# Substitutions in a nanobody against DinB

The nanobody covered a helical face of the bacterial damage-inducible protein DinB, where acidic and basic side chains lay among aromatic rings and small residues. All structures here were computed, and every effect on binding was a judgment drawn from a predicted interface, not a measurement.

Target sequence: MNLHELQTLVDYHYWARDRLLDAVERLSPEQLTRDLGNSFPSIRDTLVHLYGAERIWCARWEAVEAPPRPDPGAFADLAAIRRAWSDLEGKVRAVLDRLGEGGLTRSIAYRTMDGTPASQPFWQMLQHVVNHGSYHRGQVTTMLRQLGAAPARSMDLIAFYRERAA

Starting nanobody: QVQLQESGGGLVQPGGSLRLSCAASGSDVSIFSMGWYRQPPGKQREWVATIVNTGLILYADSVKGRFAISRDNAKNTVYLQMNDLKPEDTAVYYCNAYYDYRRSWGQGTQVTVSS

In silico complex, binder last:
Amino acid sequence: MNLHELQTLVDYHYWARDRLLDAVERLSPEQLTRDLGNSFPSIRDTLVHLYGAERIWCARWEAVEAPPRPDPGAFADLAAIRRAWSDLEGKVRAVLDRLGEGGLTRSIAYRTMDGTPASQPFWQMLQHVVNHGSYHRGQVTTMLRQLGAAPARSMDLIAFYRERAA
Amino acid sequence: QVQLQESGGGLVQPGGSLRLSCAASGSDVSIFSMGWYRQPPGKQREWVATIVNTGLILYADSVKGRFAISRDNAKNTVYLQMNDLKPEDTAVYYCNAYYDYRRSWGQGTQVTVSS
Repeated sequence: MNLHELQTLVDYHYWARDRLLDAVERLSPEQLTRDLGNSFPSIRDTLVHLYGAERIWCARWEAVEAPPRPDPGAFADLAAIRRAWSDLEGKVRAVLDRLGEGGLTRSIAYRTMDGTPASQPFWQMLQHVVNHGSYHRGQVTTMLRQLGAAPARSMDLIAFYRERAA
Repeated sequence: QVQLQESGGGLVQPGGSLRLSCAASGSDVSIFSMGWYRQPPGKQREWVATIVNTGLILYADSVKGRFAISRDNAKNTVYLQMNDLKPEDTAVYYCNAYYDYRRSWGQGTQVTVSS
């Protein structure tokens, strides 16, 4: 993957996030936090996991100590999650810009959450973040249906490419 | 459809200072993540600084402590204050606006640091 292709994939990641968050914004506070029996029990739990995982990857790219997983209860509302994620988006884009074309295939050493040494090329780590996002966005889509709520607009990758080409 | 116009480039001696301006028209700068990029002679364009729409400010390591990005929403303008300039800062400097998964670029302004 070249720099342009990775930037486009990151643009997709946040385009899909924002479509999902627009749908979630229509929920009541009770619906947002309702335990629906999924691996992360509620929509809020799932969104905070996704944000938290992305934040940990970003810390690895910045070569700083990974922060602890965020407490879902520490976010007063969806707007607080949006603000934190917008700041994180800025950091993720700055990492990509800092590495540039020459940095995409270089391996970054880090530790897993259990302390195990690991190393991957940056482009694989970024691709994982986007793929992990799509996985959990699918779970939230199912939870919206379980609540009887209106779905998000399409988050298909090909829909994003069609819009961008237009 | 934001249009961006950079100004403030020029010739300066090592250790000198310049302030670049990026005047925006067609949209408010407050909704954008605004950035400065530079293209040194014979090299690829590289990132310099970003001011995220939330107000978060980020710098490339090579300019941290020497450069300052700021935004004046009333004047619809973004600035890059460049201090302690070095010959390796010689480049065409571009302003960039990011909004709605699209990027807009200015025409660039030349900065030359030479004794």

Numbering runs sequentially along each chain, without an antibody numbering scheme. In the starting model, the binder's framework residues Tyr37 and Trp47 lay against the target around Asp97. The binder's CDR2 loop covered the target's Asp87, Gly90 and Lys91, while CDR3 reached Asp11, Tyr14, Trp15, Asp18 and Arg93.

Each mutant carried one substitution in the binder and was compared with the incumbent, the best design up to that point.

## Leu58 to Val

Computationally, the binder carrying Leu58 to Val bound far less well than the incumbent. In CDR2, leucine had rested against the target's Gly90 and Lys91, but valine yielded no reliable complex. Glycine leaves a helix surface exposed, and the shorter valine may have failed to reach it.

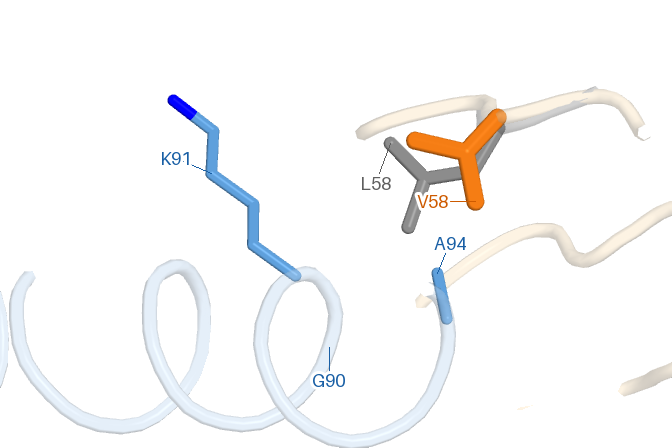
Leu58 to Val, with the old side chain gray, the new one orange, and target Gly90, Lys91 and Ala94 blue. Only one of the repeated predictions is pictured each time, with dashes for its possible hydrogen bonds; a bond that most other predictions lack is treated as absent in the text.

## Leu56 to His

The Leu56 to His mutant was predicted to bind far worse. This CDR2 leucine had lain against the target's Asp87 and Lys91, and with histidine the binder's placement became uncertain. A flat, polar ring probably fitted the carbon portions of those side chains poorly.

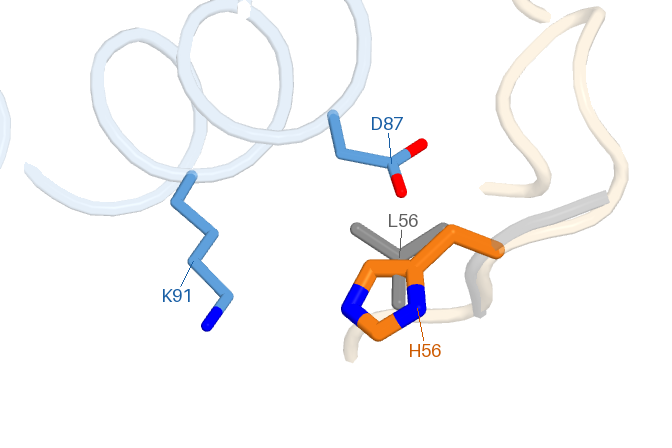
Leu56 to His, overlaid on the earlier pose beside target Asp87 and Lys91.

## Thr54 to Ser

Thr54 to Ser was predicted to reduce affinity sharply. Threonine in CDR2 had hydrogen-bonded to the target's Asp87. Serine retained a hydroxyl yet gave no dependable pose, suggesting that threonine's methyl group helped to orient the bond or shape the loop.

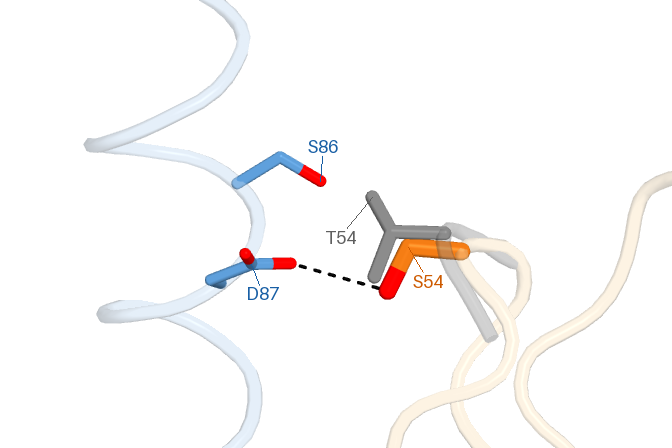
Thr54 to Ser beside target Ser86 and Asp87.

## Arg102 to Asp

The binder bearing Arg102 to Asp greatly underperformed the incumbent in the model. Arginine in CDR3 had sat near the target's Arg164, so reversing its charge might have relieved repulsion, but no convincing complex formed. Aspartate may instead have been repelled by the target's neighboring Glu163.

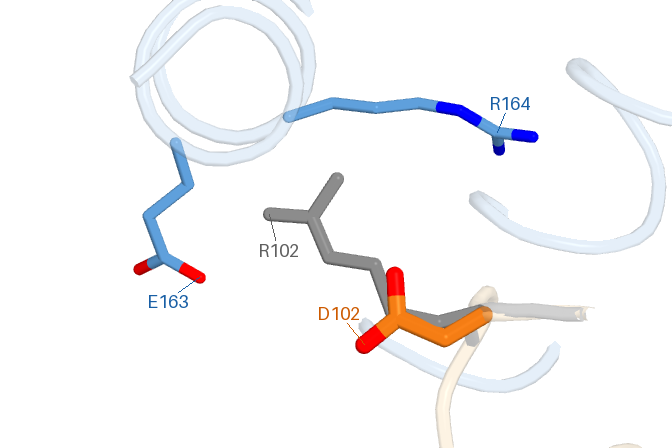
Arg102 to Asp, overlaid on the earlier pose near target Glu163 and Arg164.

## Phe32 to Tyr

With Phe32 to Tyr, computed binding compared very unfavorably with the incumbent's. This CDR1 phenylalanine had made no consistent contact with the target, yet adding a hydroxyl left the pose unresolved. The contacts did not explain the loss.

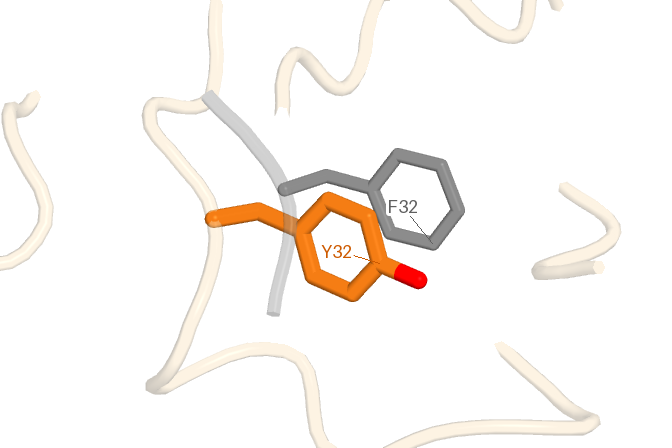
Phe32 to Tyr, with no target residue close enough to draw.

## Tyr101 to Ser

Predicted binding of the Tyr101 to Ser mutant was judged far worse. The CDR3 tyrosine had packed against the target's Asp11, Tyr14 and Trp15, and hydrogen-bonded to Asp18 and the Tyr14 backbone. Serine gave no settled pose, presumably because it supplied neither the ring's surface nor its reach.

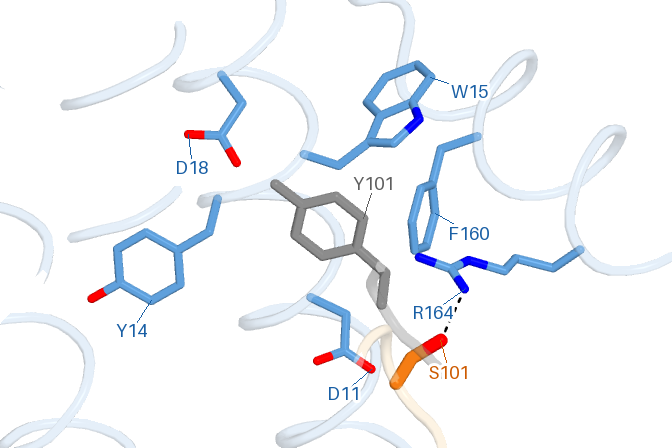
Tyr101 to Ser among target residues including Asp11, Tyr14, Trp15 and Asp18.

## Leu58 to Phe

Leu58 to Phe was expected to weaken binding greatly. Leucine's fit over the target's Gly90 and Lys91 gave way to an uncertain arrangement. Since a larger hydrophobic residue had now fared as poorly as a smaller one, the site appeared to select for shape.

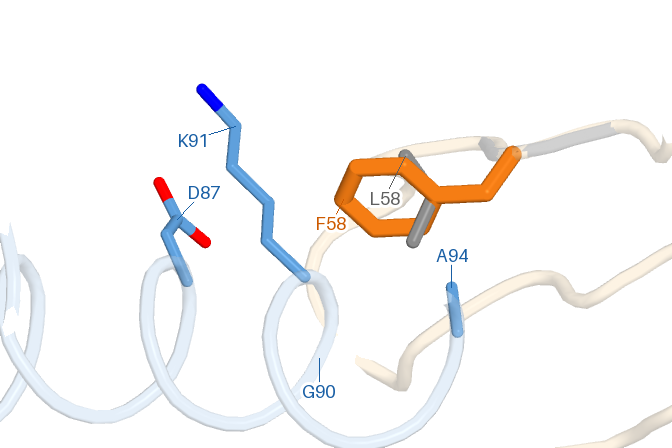
Leu58 to Phe, overlaid on the earlier pose near target Gly90, Lys91 and Ala94.

## Leu58 to Met

The binder bearing Leu58 to Met fell far short of the incumbent in the prediction. Methionine is close to leucine in volume, but it produced no trustworthy pose over the target's Gly90 and Lys91. Taken with valine and phenylalanine, this suggested that leucine's length and branched tip both mattered.

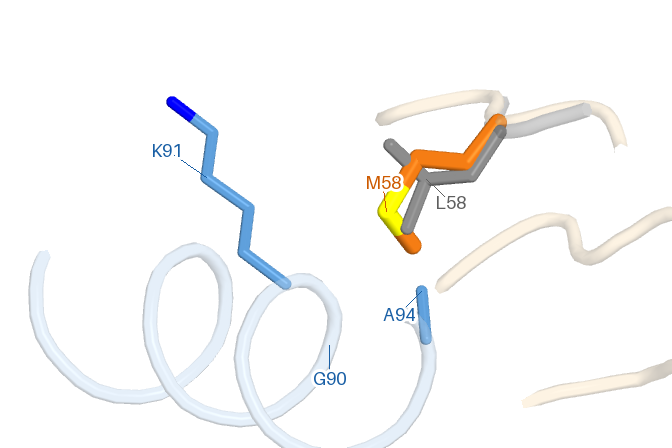
Leu58 to Met beside target Gly90, Lys91 and Ala94.

## Leu56 to Val

Computationally, Leu56 to Val bound much more weakly than the incumbent, and no clear pose emerged. Unlike histidine, valine kept the position aliphatic, but it was probably too short to lie along the target's Asp87 and Lys91 as leucine had.

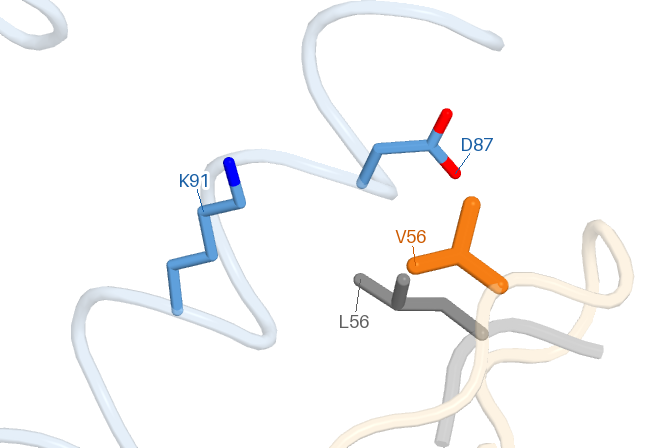
Leu56 to Val beside target Asp87 and Lys91.

## Val52 to Ser

The Val52 to Ser mutant was judged a far worse binder in the model. Valine in CDR2 had only grazed the target's Ser86 and Gly90, yet serine left the complex poorly defined. Such light contact hardly explained the effect, and valine may also have supported the loop.

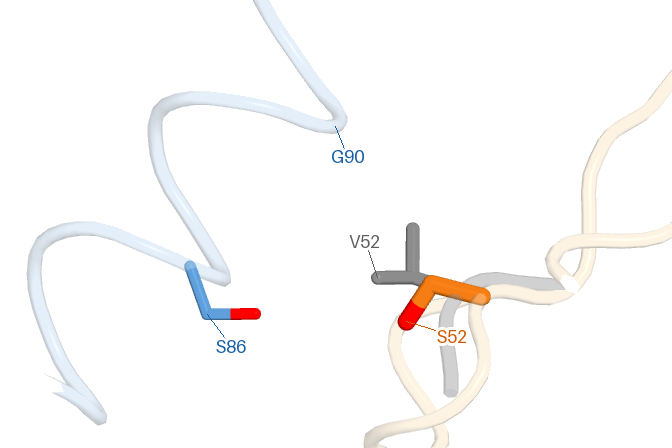
Val52 to Ser near target Ser86 and Gly90.

## Ile57 to Leu

Ile57 to Leu was predicted to enhance affinity, and the mutant became the incumbent. Neither side chain at this CDR2 position touched the target consistently. Elsewhere, the binder's Thr54 gained packing against the target's Arg83, while the binder's Trp47 lost contact with the target's Arg98. Moving the side-chain branch away from the backbone may have let the loop settle differently.

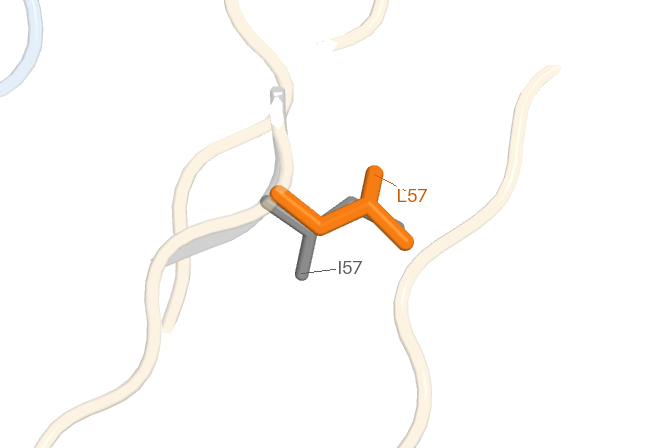
Ile57 to Leu, with no target residue within drawing range.

## Tyr98 to Asp

The binder bearing Tyr98 to Asp performed far below the new incumbent in the model. This CDR3 tyrosine had hydrogen-bonded to the target's Asp11 and Arg93 and packed against the arginine. Aspartate gave no reliable complex, probably because it removed the ring and brought negative charge toward Asp11.

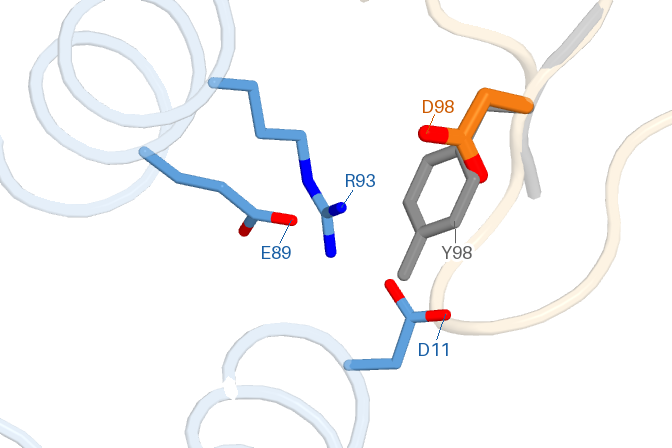
Tyr98 to Asp, overlaid on the earlier pose near target Asp11, Glu89 and Arg93.

## Leu56 to Gly

With Leu56 to Gly, computed binding was far poorer, and the binder found no definite position. Glycine removed the side chain that had covered the target's Asp87 and Lys91, and it may also have loosened CDR2.

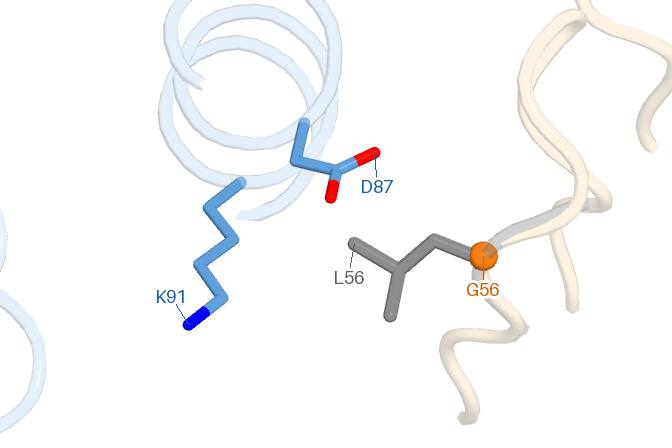
Leu56 to Gly, overlaid on the earlier pose beside target Asp87 and Lys91.

## Leu56 to Ala

The Leu56 to Ala mutant was predicted to bind far worse, again without a credible pose. Alanine is less flexible than glycine, so loop freedom alone was an unlikely explanation. Every replacement here was consistent with a need for leucine's fit against the target's Asp87 and Lys91.

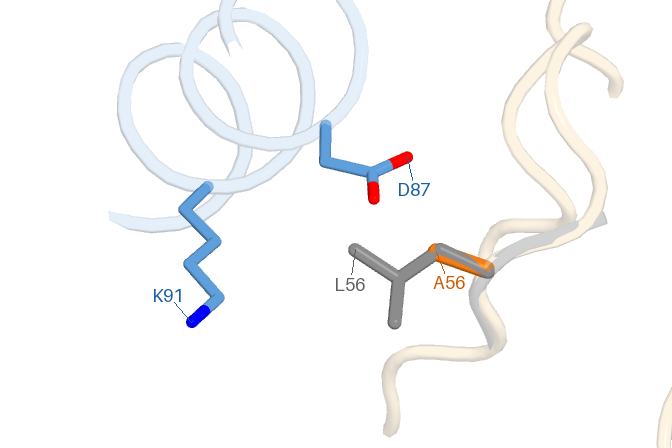
Leu56 to Ala, overlaid on the earlier pose beside target Asp87 and Lys91.

## Ser30 to Gly

Ser30 to Gly was expected to strengthen binding, and it joined Leu57 in the incumbent. This CDR1 position made no lasting target contact before or after. The binder's Tyr101 gained packing on the target's Tyr14 and a hydrogen bond to Asp18, but left Phe160. The binder's Thr54 lost its packing and backbone hydrogen bond with the target's Arg83. Glycine's backbone freedom may have allowed a small shift in how the binder sat.

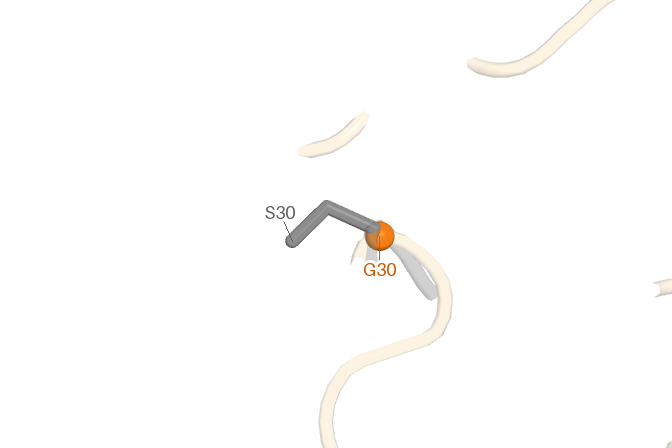
Ser30 to Gly, with no target residue near enough to show.

## Tyr101 to Leu

The binder bearing Tyr101 to Leu greatly underperformed the incumbent in the prediction. Tyrosine had packed against the target's Tyr14, Trp15 and Asp18 and hydrogen-bonded to Asp18, whereas leucine gave no secure pose. Neither serine's hydroxyl nor leucine's hydrophobic bulk had sufficed, suggesting that the site favored a ring with a polar tip.

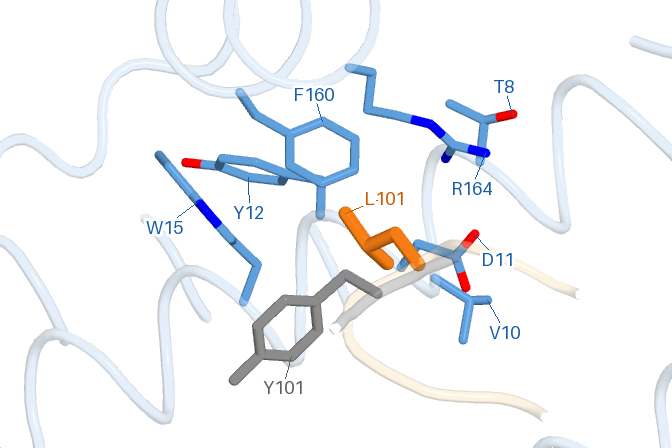
Tyr101 to Leu, overlaid on the earlier pose near target residues including Asp11, Trp15 and Phe160.

## Val29 to Ser

Computationally, the binder carrying Val29 to Ser bound far better than the incumbent and replaced it. Neither residue at this CDR1 position held a target contact. However, the binder's Phe32 now packed against the target's Ser86, Glu89 and Gly90, while the binder's Tyr101 lost its packing on Tyr14. The smaller, polar side chain may have let CDR1 rearrange and bring its phenylalanine onto the helix.

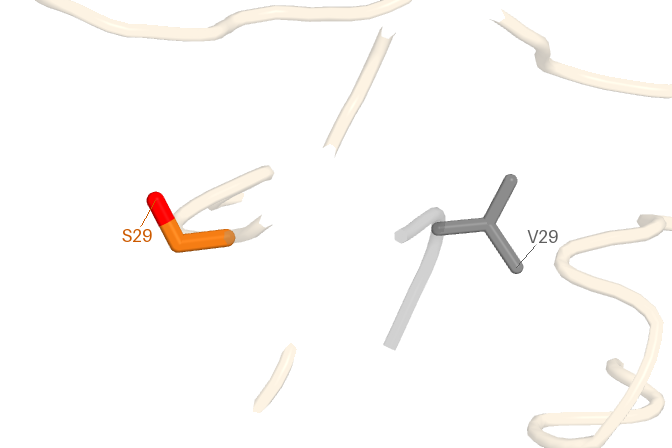
Val29 to Ser, with the old binder overlaid on the new pose and no target residue close enough to draw.

## The resulting design

The best design combined Ile57 to Leu, Ser30 to Gly and Val29 to Ser. It was predicted to bind far better than the starting nanobody, with a confidently modelled interface.

Final nanobody: QVQLQESGGGLVQPGGSLRLSCAASGSDSGIFSMGWYRQPPGKQREWVATIVNTGLLLYADSVKGRFAISRDNAKNTVYLQMNDLKPEDTAVYYCNAYYDYRRSWGQGTQVTVSS

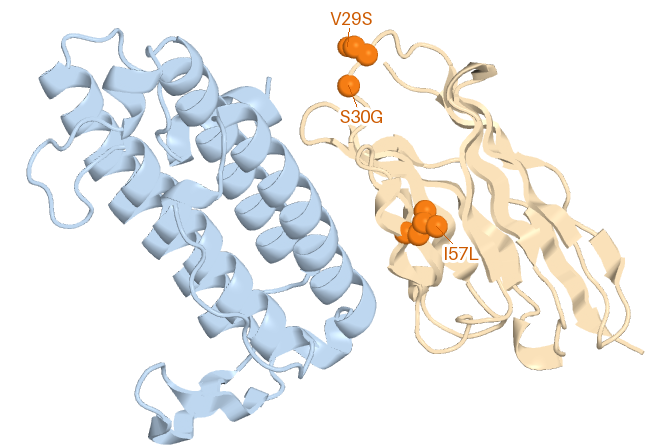
The final complex, with the target pale blue, the binder pale orange and the substituted side chains as orange spheres.

## What the predictions favored on this surface

Along the target helix from Ser86 to Arg98, the predictions favored closely fitted nonpolar side chains. The binder's Leu56 covered Asp87 and Lys91, its Leu58 covered Gly90, Lys91 and Ala94, and its Phe32 lay over Ser86, Glu89 and Gly90. Beside them, the binder's Thr54 hydrogen-bonded to Asp87. Framework Tyr37 and Trp47 covered the area around Asp97 but were never varied.

In CDR3, the models favored tyrosines that could both pack and hydrogen-bond: Tyr98 at the target's Asp11 and Arg93, and Tyr101 at Trp15 and Asp18. The binder's Arg103, also untested, formed a salt bridge with Asp11. Its Arg102 was preferred to aspartate despite the target's nearby Arg164, and in the final model it hydrogen-bonded to the Glu163 backbone.

The predictions argued against resizing the contacting leucines, removing the tyrosine rings, or placing aspartate at binder position 98 or 102. Serine at 52 or 54 and tyrosine at 32 were also disfavored. Every predicted gain came from a loop residue without steady target contact, so the favored approach was to preserve the contacting side chains and adjust the neighbors that probably position them.